Reading an antibody interface with the human FDX-ACB domain

The target is the FDX-ACB domain of human ferredoxin-fold anticodon-binding domain-containing protein 1. The site is a mostly helical surface with loops alongside, and the binder is an antibody Fv.

Target sequence: LYPPCYVHDVSFWIDQKKGFDELEFHTVARAVSQDTIISIQFLSRFQHPKTQQVSLCYRLTYQTCDKALTQQQVASMQSQFRKEIQQHLYVIPR

Starting design: VH: QVQLVQSGAEVKKPGASVKVSCKAFGYDFTNGFIHWVRQAPGQGLEWVGWIRGFRGRTNYAQKFQGRVTMTRDTSISTAYMELSRLRSDDTAVYYCARRQVFRNGLDIWGQGTMVTVSS VL: DIQMTQSPSSVSASVGDRVTIACRASESIEFHLNWYQQRPGKAPQLLIYAASNLQSGVPSRFSGSGSGTDFTLTINSLQPEDFATYYCQQDYSLSYTFGGGTKLEIK

Predicted complex (target, then binder):
């Protein structure tokens, strides 16, 4: 039997002048999840036609090979991750 | 031993500025945020803002926008809060407090700096 | 800003009592709530983080519960050193806010 796999997307506006640090984004994801995120997939870039603001969307896949995760544990990690990226990066979650 | 040590008490007149320092000991200053929280005599805690040790990103409470500036000097592990155009209701104890990256809560607090604004 | 409302504003209790302090957020903050203790003349100290997690070195008679908008701090079997003011604080948003505080006094 395979452990359950949980998928959560995160989208956020970036500050084009300050830039988006993708390496730091991955670092925050790994640290907050204690390496439980096994996949970080870029999904899309959207530029708002009026404001010219840019948002990015990533898909995060949570799974372990050696212990069971609960939906609540994953939701907590995702909530913490969404909070941490606001403080470490110049992003505003959608 | 992890600790935050703040500069001494200040007495100021309305319209002046004050700059309070907060020196960190016993941990990597760039691995955290410094928050500033004030407390007027007999009153509750009021959040002023934070500065990230790494890169110096800041965020201020809306009430203080335009009057507060937070800076840091990583070479001496010190954060600063400067509040300008002081008025009597700025009289308070100003605390600095640490949040470690990837942890929750303000886990280490400075001893506080009394700032008195009186005509 | 997210408004944090604490109740009651003060509580009188005796050593050995069980006390419950409430904190309500104006909108959901999920589990992003911390509790602090402030003894007279001292800086605040972190007690509980992320609604229910006990900070290292804090006695087990302290506990936190709740999620969303309603949270409680419970102190079982009060000790003399527990007479202090307690604050809740949300860190869900970039702009932190504190509750108004609850003063716990000896009866």
């Amino acid at each position: 039997l395979y452990p359950p796999c949980y998928v959560h997307d995160v989208s956020f506006w970036i500050d084009q002048k300050k830039g988006f640090d993708e390496l730091e984004f991955h670092t925050v994801a790994r640290a907050v999840s204690q390496d439980t995120i096994i996949s970080i997939q870029f999904l899309s870039r959207f530029q708002h036609p009026k404001t010219q603001q840019v948002s990015l969307c990533y898909r995060l896949t949570y799974q372990t090979c050696d212990k069971a995760l609960t939906q609540q544990q994953v939701a907590s990690m995702q909530s913490q991750f969404r909070k941490e990226i606001q403080q470490h990066l110049y992003v505003i979650p959608r | 031993q992890v600790q935050l040590v703040q500069s001494g008490a200040e007495v100021k007149k309305p319209g002046a500025s004050v700059k309070v320092s907060c020196k960190a000991f016993g941990y990597d200053f760039t691995n955290g945020f410094i928050h500033w929280v004030r407390q007027a005599p007999g009153q509750g805690l009021e959040w002023v803002g934070w500065i990230r040790g790494f890169r110096g990103r800041t965020n201020y409470a809306q009430k203080f926008q335009g009057r507060v500036t937070m800076t840091r000097d990583t070479s001496i592990s010190t954060a600063y809060m400067e509040l300008s155009r002081l008025r009597s209701d700025d009289t308070a104890v100003y605390y600095c407090a640490r949040r470690q990256v990837f942890r929750n809560g303000l886990d280490i607090w400075g001893q506080g700096t009394m700032v008195t604004v009186s005509s | 800003d997210i408004q944090m409302t604490q109740s009651p504003s003060s509580v009188s209790a005796s050593v050995g009592d069980r006390v419950t302090i409430a904190c309500r957020a104006s909108e959901s903050i999920e589990f992003h709530l911390n509790w602090y203790q402030q003894r007279p003349g001292k800086a605040p100290q972190l007690l509980i983080y992320a609604a229910s997690n006990l900070q290292s070195g804090v006695p087990s008679r302290f506990s936190g519960s709740g999620s969303g908008t309603d949270f409680t701090l419970t102190i079982n079997s009060l000790q003399p050193e527990d007479f202090a003011t307690y604050y809740c604080q949300q860190d869900y948003s970039l702009s932190y806010t504190f509750g108004g505080g609850t003063k716990l006094e000896i009866k």

One side of the site includes Asp21, Glu24, Val28, Ala31 and Val32, and the other runs from Ser76 to Tyr90. Target residues carry no prefix, while H: and L: mark the antibody's heavy and light chains, each numbered sequentially. All structures and binding outcomes here are computed, and none has been measured. The starting design is the current lead until a candidate beats it.

The first edit is H:Arg103→Lys, in CDR-H3, where the arginine only grazes Glu84. How does this candidate stack up against the current lead?

Prediction: Roughly level, so arginine stays. Lysine just brushes Gln80 and Glu84, which suggests that either positive side chain suits this peripheral spot.

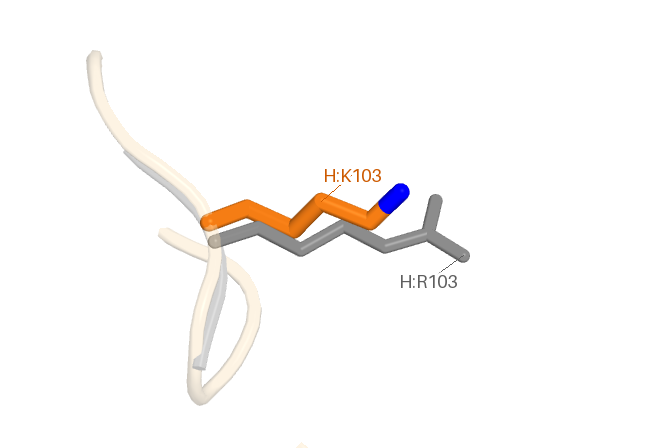
H:Arg103→Lys, with the old side chain gray and the new one orange; target residues, blue in close-ups, are too distant to appear here. The close-ups each come from a single predicted structure, whose polar contacts are dashed; the discussion ignores those that don't recur across predictions.

Next door, H:Phe102 rests against Val28, Ala31, Val32, Glu84 and His88. Would H:Phe102→Met help or hurt the interaction?

Prediction: Hurt. Methionine adds a hydrogen bond from its backbone to Glu84 but loses the packing against Val28 and His88. A broad ring probably spans the two helices better than a flexible chain.

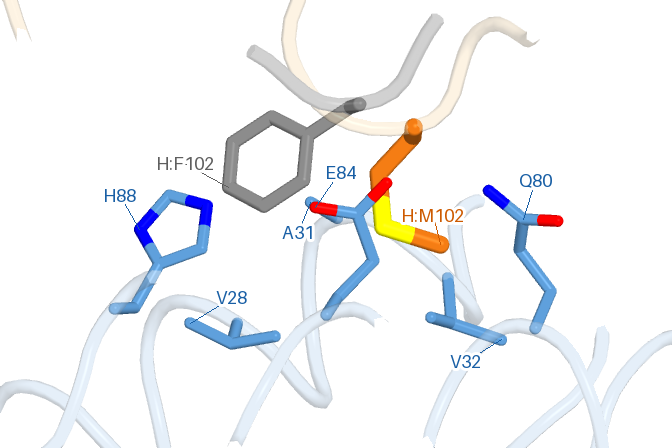
H:Phe102→Met with target Val28, Ala31, Val32, Glu84 and His88.

In CDR-L1, L:Phe31 lies against Ser76 and Ser79. Is L:Phe31→Tyr better, worse or the same for binding?

Prediction: Worse. Tyrosine only skims Gln72 and Ser76, and the salt bridge from H:Arg55 to Asp21 disappears. The added hydroxyl may keep the ring from settling against the helix.

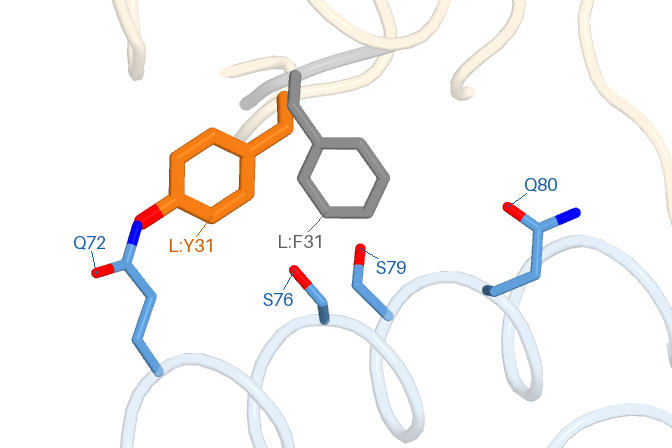
L:Phe31→Tyr with target Gln72, Ser76, Ser79 and Gln80.

H:Phe33→Gln/H:Arg99→His replaces a CDR-H1 ring that leans on Gln87 and a CDR-H3 arginine that salt-bridges Glu84 and hydrogen-bonds to Gln87. Should we expect a stronger or weaker binder?

Prediction: Much weaker. No reliable bound arrangement emerges, so there are no new contacts to read, and the pair cannot show which edit is responsible.

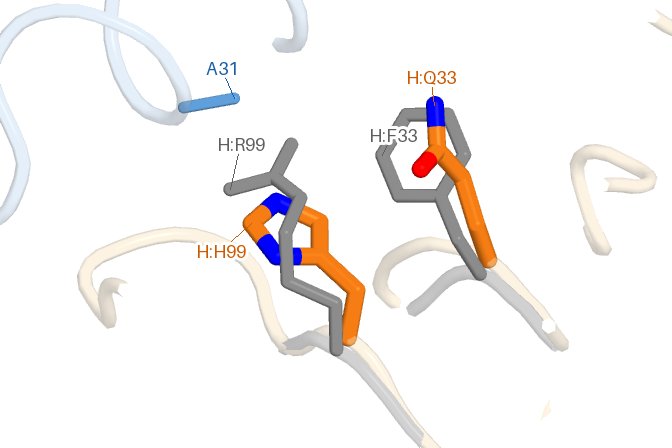
H:Phe33→Gln/H:Arg99→His with target Ala31, the old binder overlaid on the new pose.

H:Arg99→Ser changes only the arginine that engages Glu84 and Gln87. Where does it stand against the current lead?

Prediction: Far behind. The antibody's placement is again uncertain. Serine is short and neutral, so it probably replaces neither the reach nor the charge.

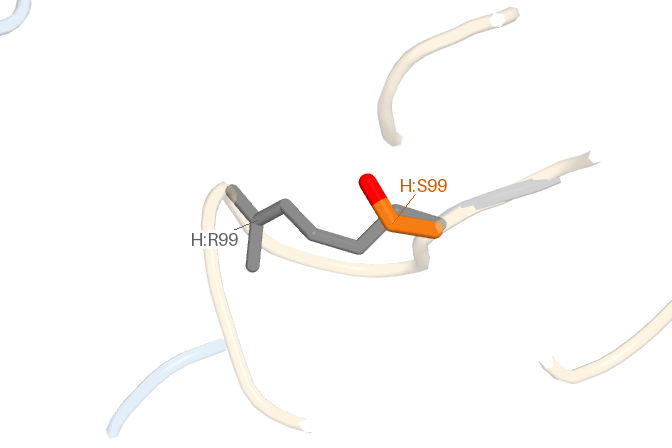
H:Arg99→Ser, the old binder overlaid on the new pose, with no target residue near enough to draw.

H:Phe102→Tyr adds a hydroxyl to the ring touching Val28, Ala31, Val32, Glu84 and His88. Does that help or hurt?

Prediction: It helps, and this becomes the current lead. Tyrosine keeps the same partners, while H:Phe33 gains packing against His88 and H:Arg55 a salt bridge to Glu24. The ring preserves the coverage methionine lost. The hydroxyl has no evident bonding partner, so the gain may come from a subtle resettling of the interface.

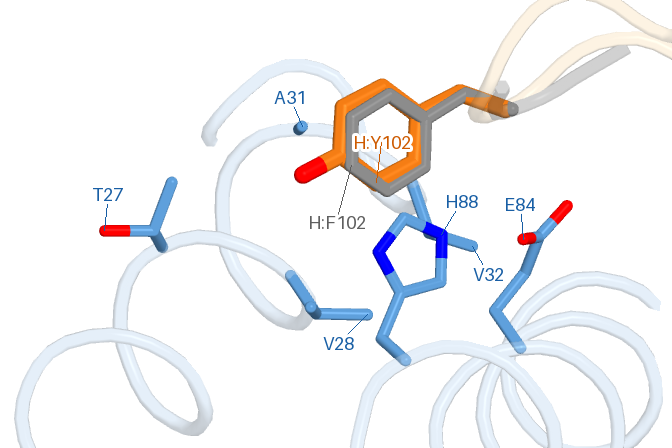
H:Phe102→Tyr with target Thr27, Val28, Ala31, Val32, Glu84 and His88.

Also in CDR-H3, H:Val101 presses against His88. Is H:Val101→Ser better than the current lead, worse or the same?

Prediction: Better, and the edit is carried forward. Serine hydrogen-bonds to His88. A small polar partner seems to suit this histidine better than valine's nonpolar contact.

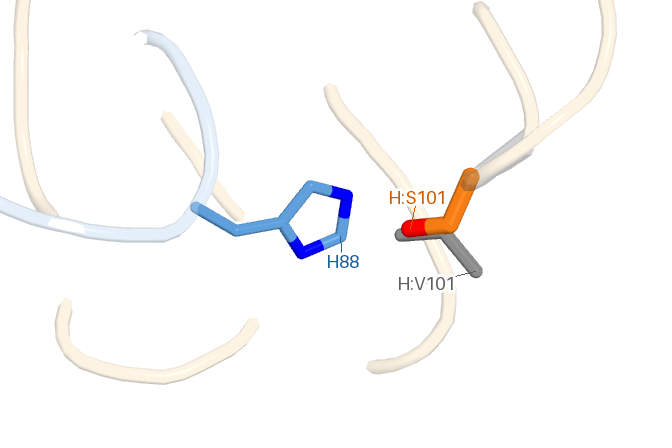
H:Val101→Ser with target His88.

H:Ser101→Asn/L:His32→Phe replaces that hydrogen-bonding serine along with a CDR-L1 histidine, which hydrogen-bonds to Ser79 and Lys83 and rests on the lysine. Is the expected binding stronger or weaker?

Prediction: Probably weaker, so neither edit is kept. H:Asn101 touches His88 without the hydrogen bond, and L:Phe32 lies across Ser79, Gln80 and Lys83. Both positions give up hydrogen bonds, and either could account for a decline.

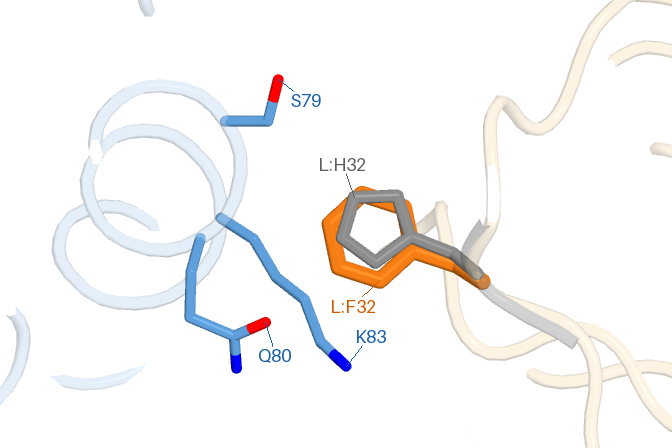
The L:His32→Phe edit of this pair, with target Ser79, Gln80 and Lys83.

In CDR-H2, H:Arg52 salt-bridges Glu24, lies against His88 and hydrogen-bonds to that histidine's side chain and backbone. How does H:Arg52→Leu compare with the current lead?

Prediction: Far behind it. The complex cannot be modelled with confidence. Leucine's side chain offers neither charge nor hydrogen bonds, which likely explains the drop.

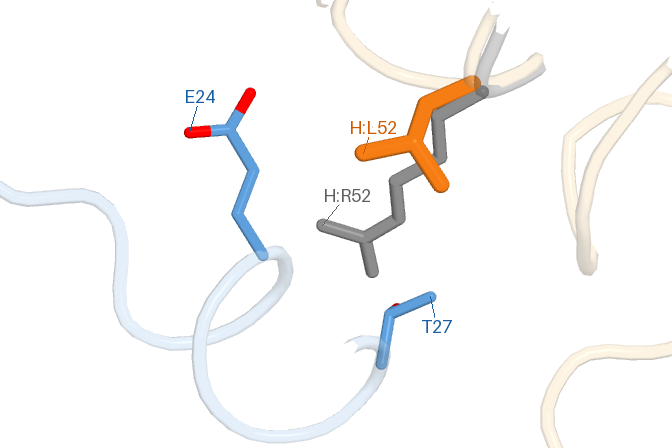
H:Arg52→Leu with target Glu24 and Thr27, the old binder overlaid on the new pose.

H:Arg52→His swaps the same link between Glu24 and His88 for a polar ring. Would it help or hurt?

Prediction: Hurt. Histidine still touches and hydrogen-bonds to His88, but the backbone bond and the Glu24 salt bridge are gone. Being shorter and mostly neutral, it appears to do only part of arginine's job.

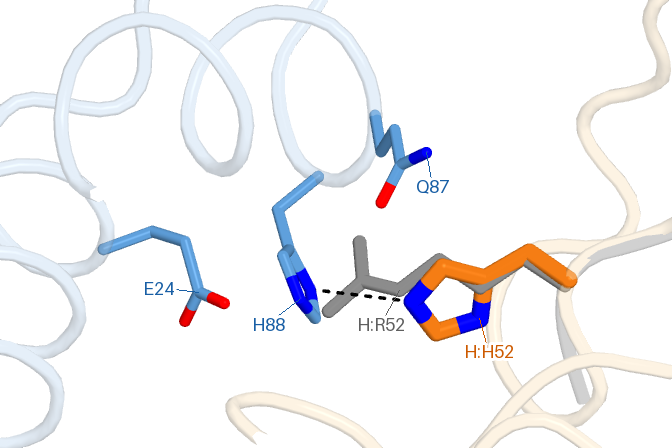
H:Arg52→His with target Glu24, Gln87 and His88.

H:Asn31, in CDR-H1, has no lasting contact with the target. Is H:Asn31→Asp better, worse or the same?

Prediction: Slightly worse. Aspartate makes no steady contact either. Losses elsewhere include the H:Arg55 bridge to Glu24 and the H:Tyr102 packing against Val32, so the effect seems indirect.

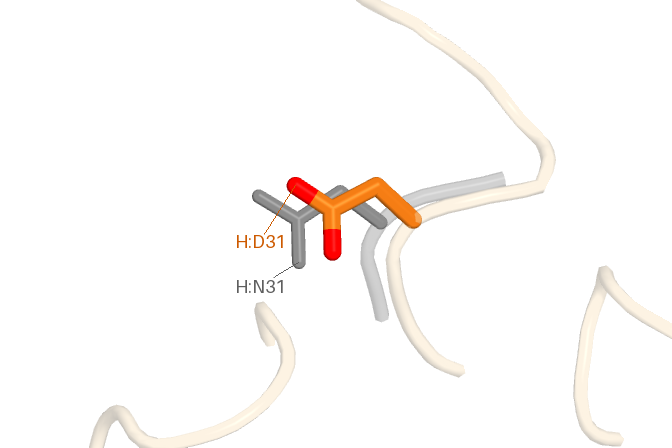
H:Asn31→Asp, with no target residue near enough to draw.

H:Arg99→Val puts a branched, nonpolar side chain where arginine bonds to Glu84 and Gln87. Is this candidate modelled as a stronger or weaker binder?

Prediction: Much weaker, with no dependable docking arrangement. As with serine, the likely cause is the missing long, positive partner for Glu84.

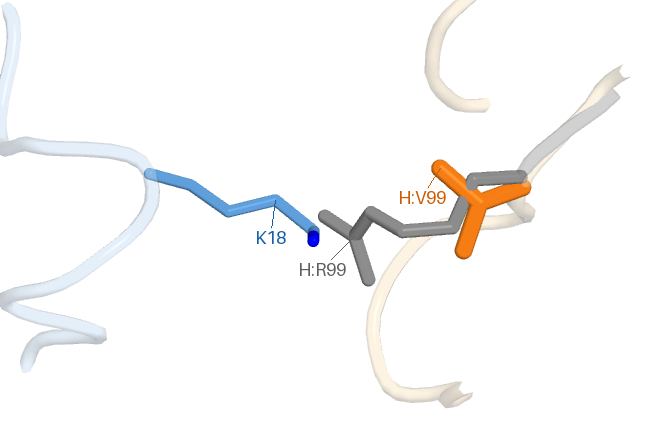
H:Arg99→Val with target Lys18, the old binder overlaid on the new pose.

In CDR-L3, L:Leu94 nestles against Gln86 and Gln87. How does L:Leu94→Tyr stack up against the current lead?

Prediction: Far behind. Tyrosine keeps Gln86 but trades Gln87 for Ile92 and Pro93. H:Arg52 and H:Arg57 lose hydrogen bonds to the backbones of His88 and Gln86, respectively, and H:Arg55 loses its bridge to Glu24. The larger ring may lever the heavy chain out of position.

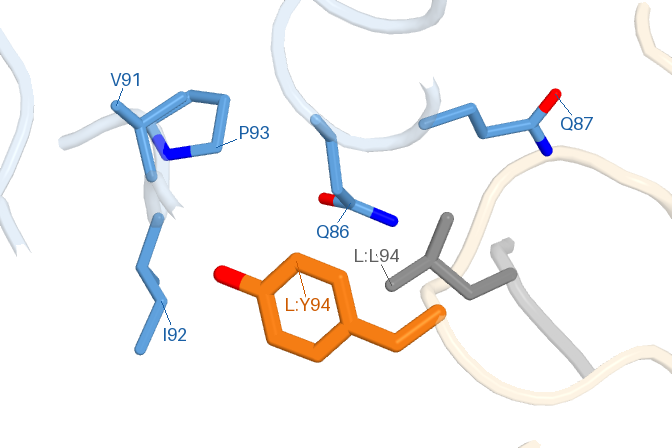
L:Leu94→Tyr with target Gln86, Gln87, Val91, Ile92 and Pro93.

H:Arg52→Gln places a neutral amide where arginine holds Glu24 and His88. Does it help or hurt?

Prediction: It hurts. Glutamine makes only glancing contact with Gln87 and His88 and cannot form the salt bridge. Polarity alone seems insufficient here.

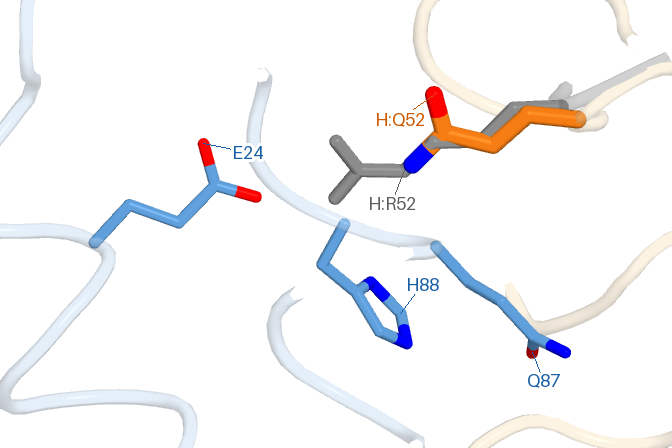
H:Arg52→Gln with target Glu24, Gln87 and His88.

H:Arg103→Lys/L:His32→Phe changes an arginine that grazes Gln80 and Glu84, and the histidine that hydrogen-bonds to Ser79 and Lys83. Is this candidate better than the current lead, worse or the same?

Prediction: Better, and both edits are kept. H:Lys103 stays peripheral, L:Phe32 covers Ser79, Gln80 and Lys83, and L:Asp91 gains packing and a backbone hydrogen bond with Lys83. That lysine also ends up near the like charge of H:Arg99. Phenylalanine may suit the carbon-rich stems of Gln80 and Lys83, but neither edit is tested alone on the current lead, so the credit belongs to the pair.

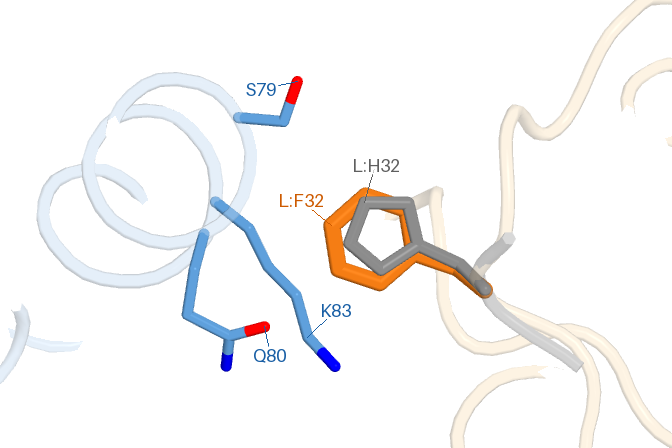
The L:His32→Phe edit of this pair, with target Ser79, Gln80 and Lys83.

That candidate is the best overall. It carries H:Val101→Ser/H:Phe102→Tyr/H:Arg103→Lys/L:His32→Phe, has a confidently modelled interface, and is predicted to bind far better than the starting design.

Final design: VH: QVQLVQSGAEVKKPGASVKVSCKAFGYDFTNGFIHWVRQAPGQGLEWVGWIRGFRGRTNYAQKFQGRVTMTRDTSISTAYMELSRLRSDDTAVYYCARRQSYKNGLDIWGQGTMVTVSS VL: DIQMTQSPSSVSASVGDRVTIACRASESIEFFLNWYQQRPGKAPQLLIYAASNLQSGVPSRFSGSGSGTDFTLTINSLQPEDFATYYCQQDYSLSYTFGGGTKLEIK

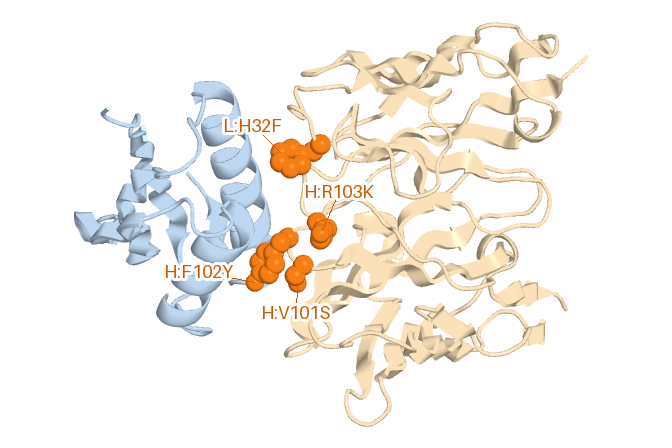
The final complex, with the target pale blue, the binder pale orange and side chains that differ from the start as orange spheres.

So what does this target want? The predictions favor long, positive side chains facing its acidic residues: H:Arg99 for Glu84, and H:Arg52 for Glu24 and nearby His88. They favor an aromatic ring over Val28, Ala31 and Val32, with H:Tyr102 the best tried, and a small hydrogen-bonding residue, H:Ser101, beside His88. In the light chain, they favor L:Phe31 against Ser76 and Ser79, L:Leu94 against Gln86 and Gln87, and L:Phe32 over Lys83, at least when paired with H:Lys103.

They argue against shortening or neutralizing H:Arg52 or H:Arg99, exchanging the ring at H:102 for methionine, placing tyrosine at L:31 or L:94, and, more mildly, adding a negative charge at H:31.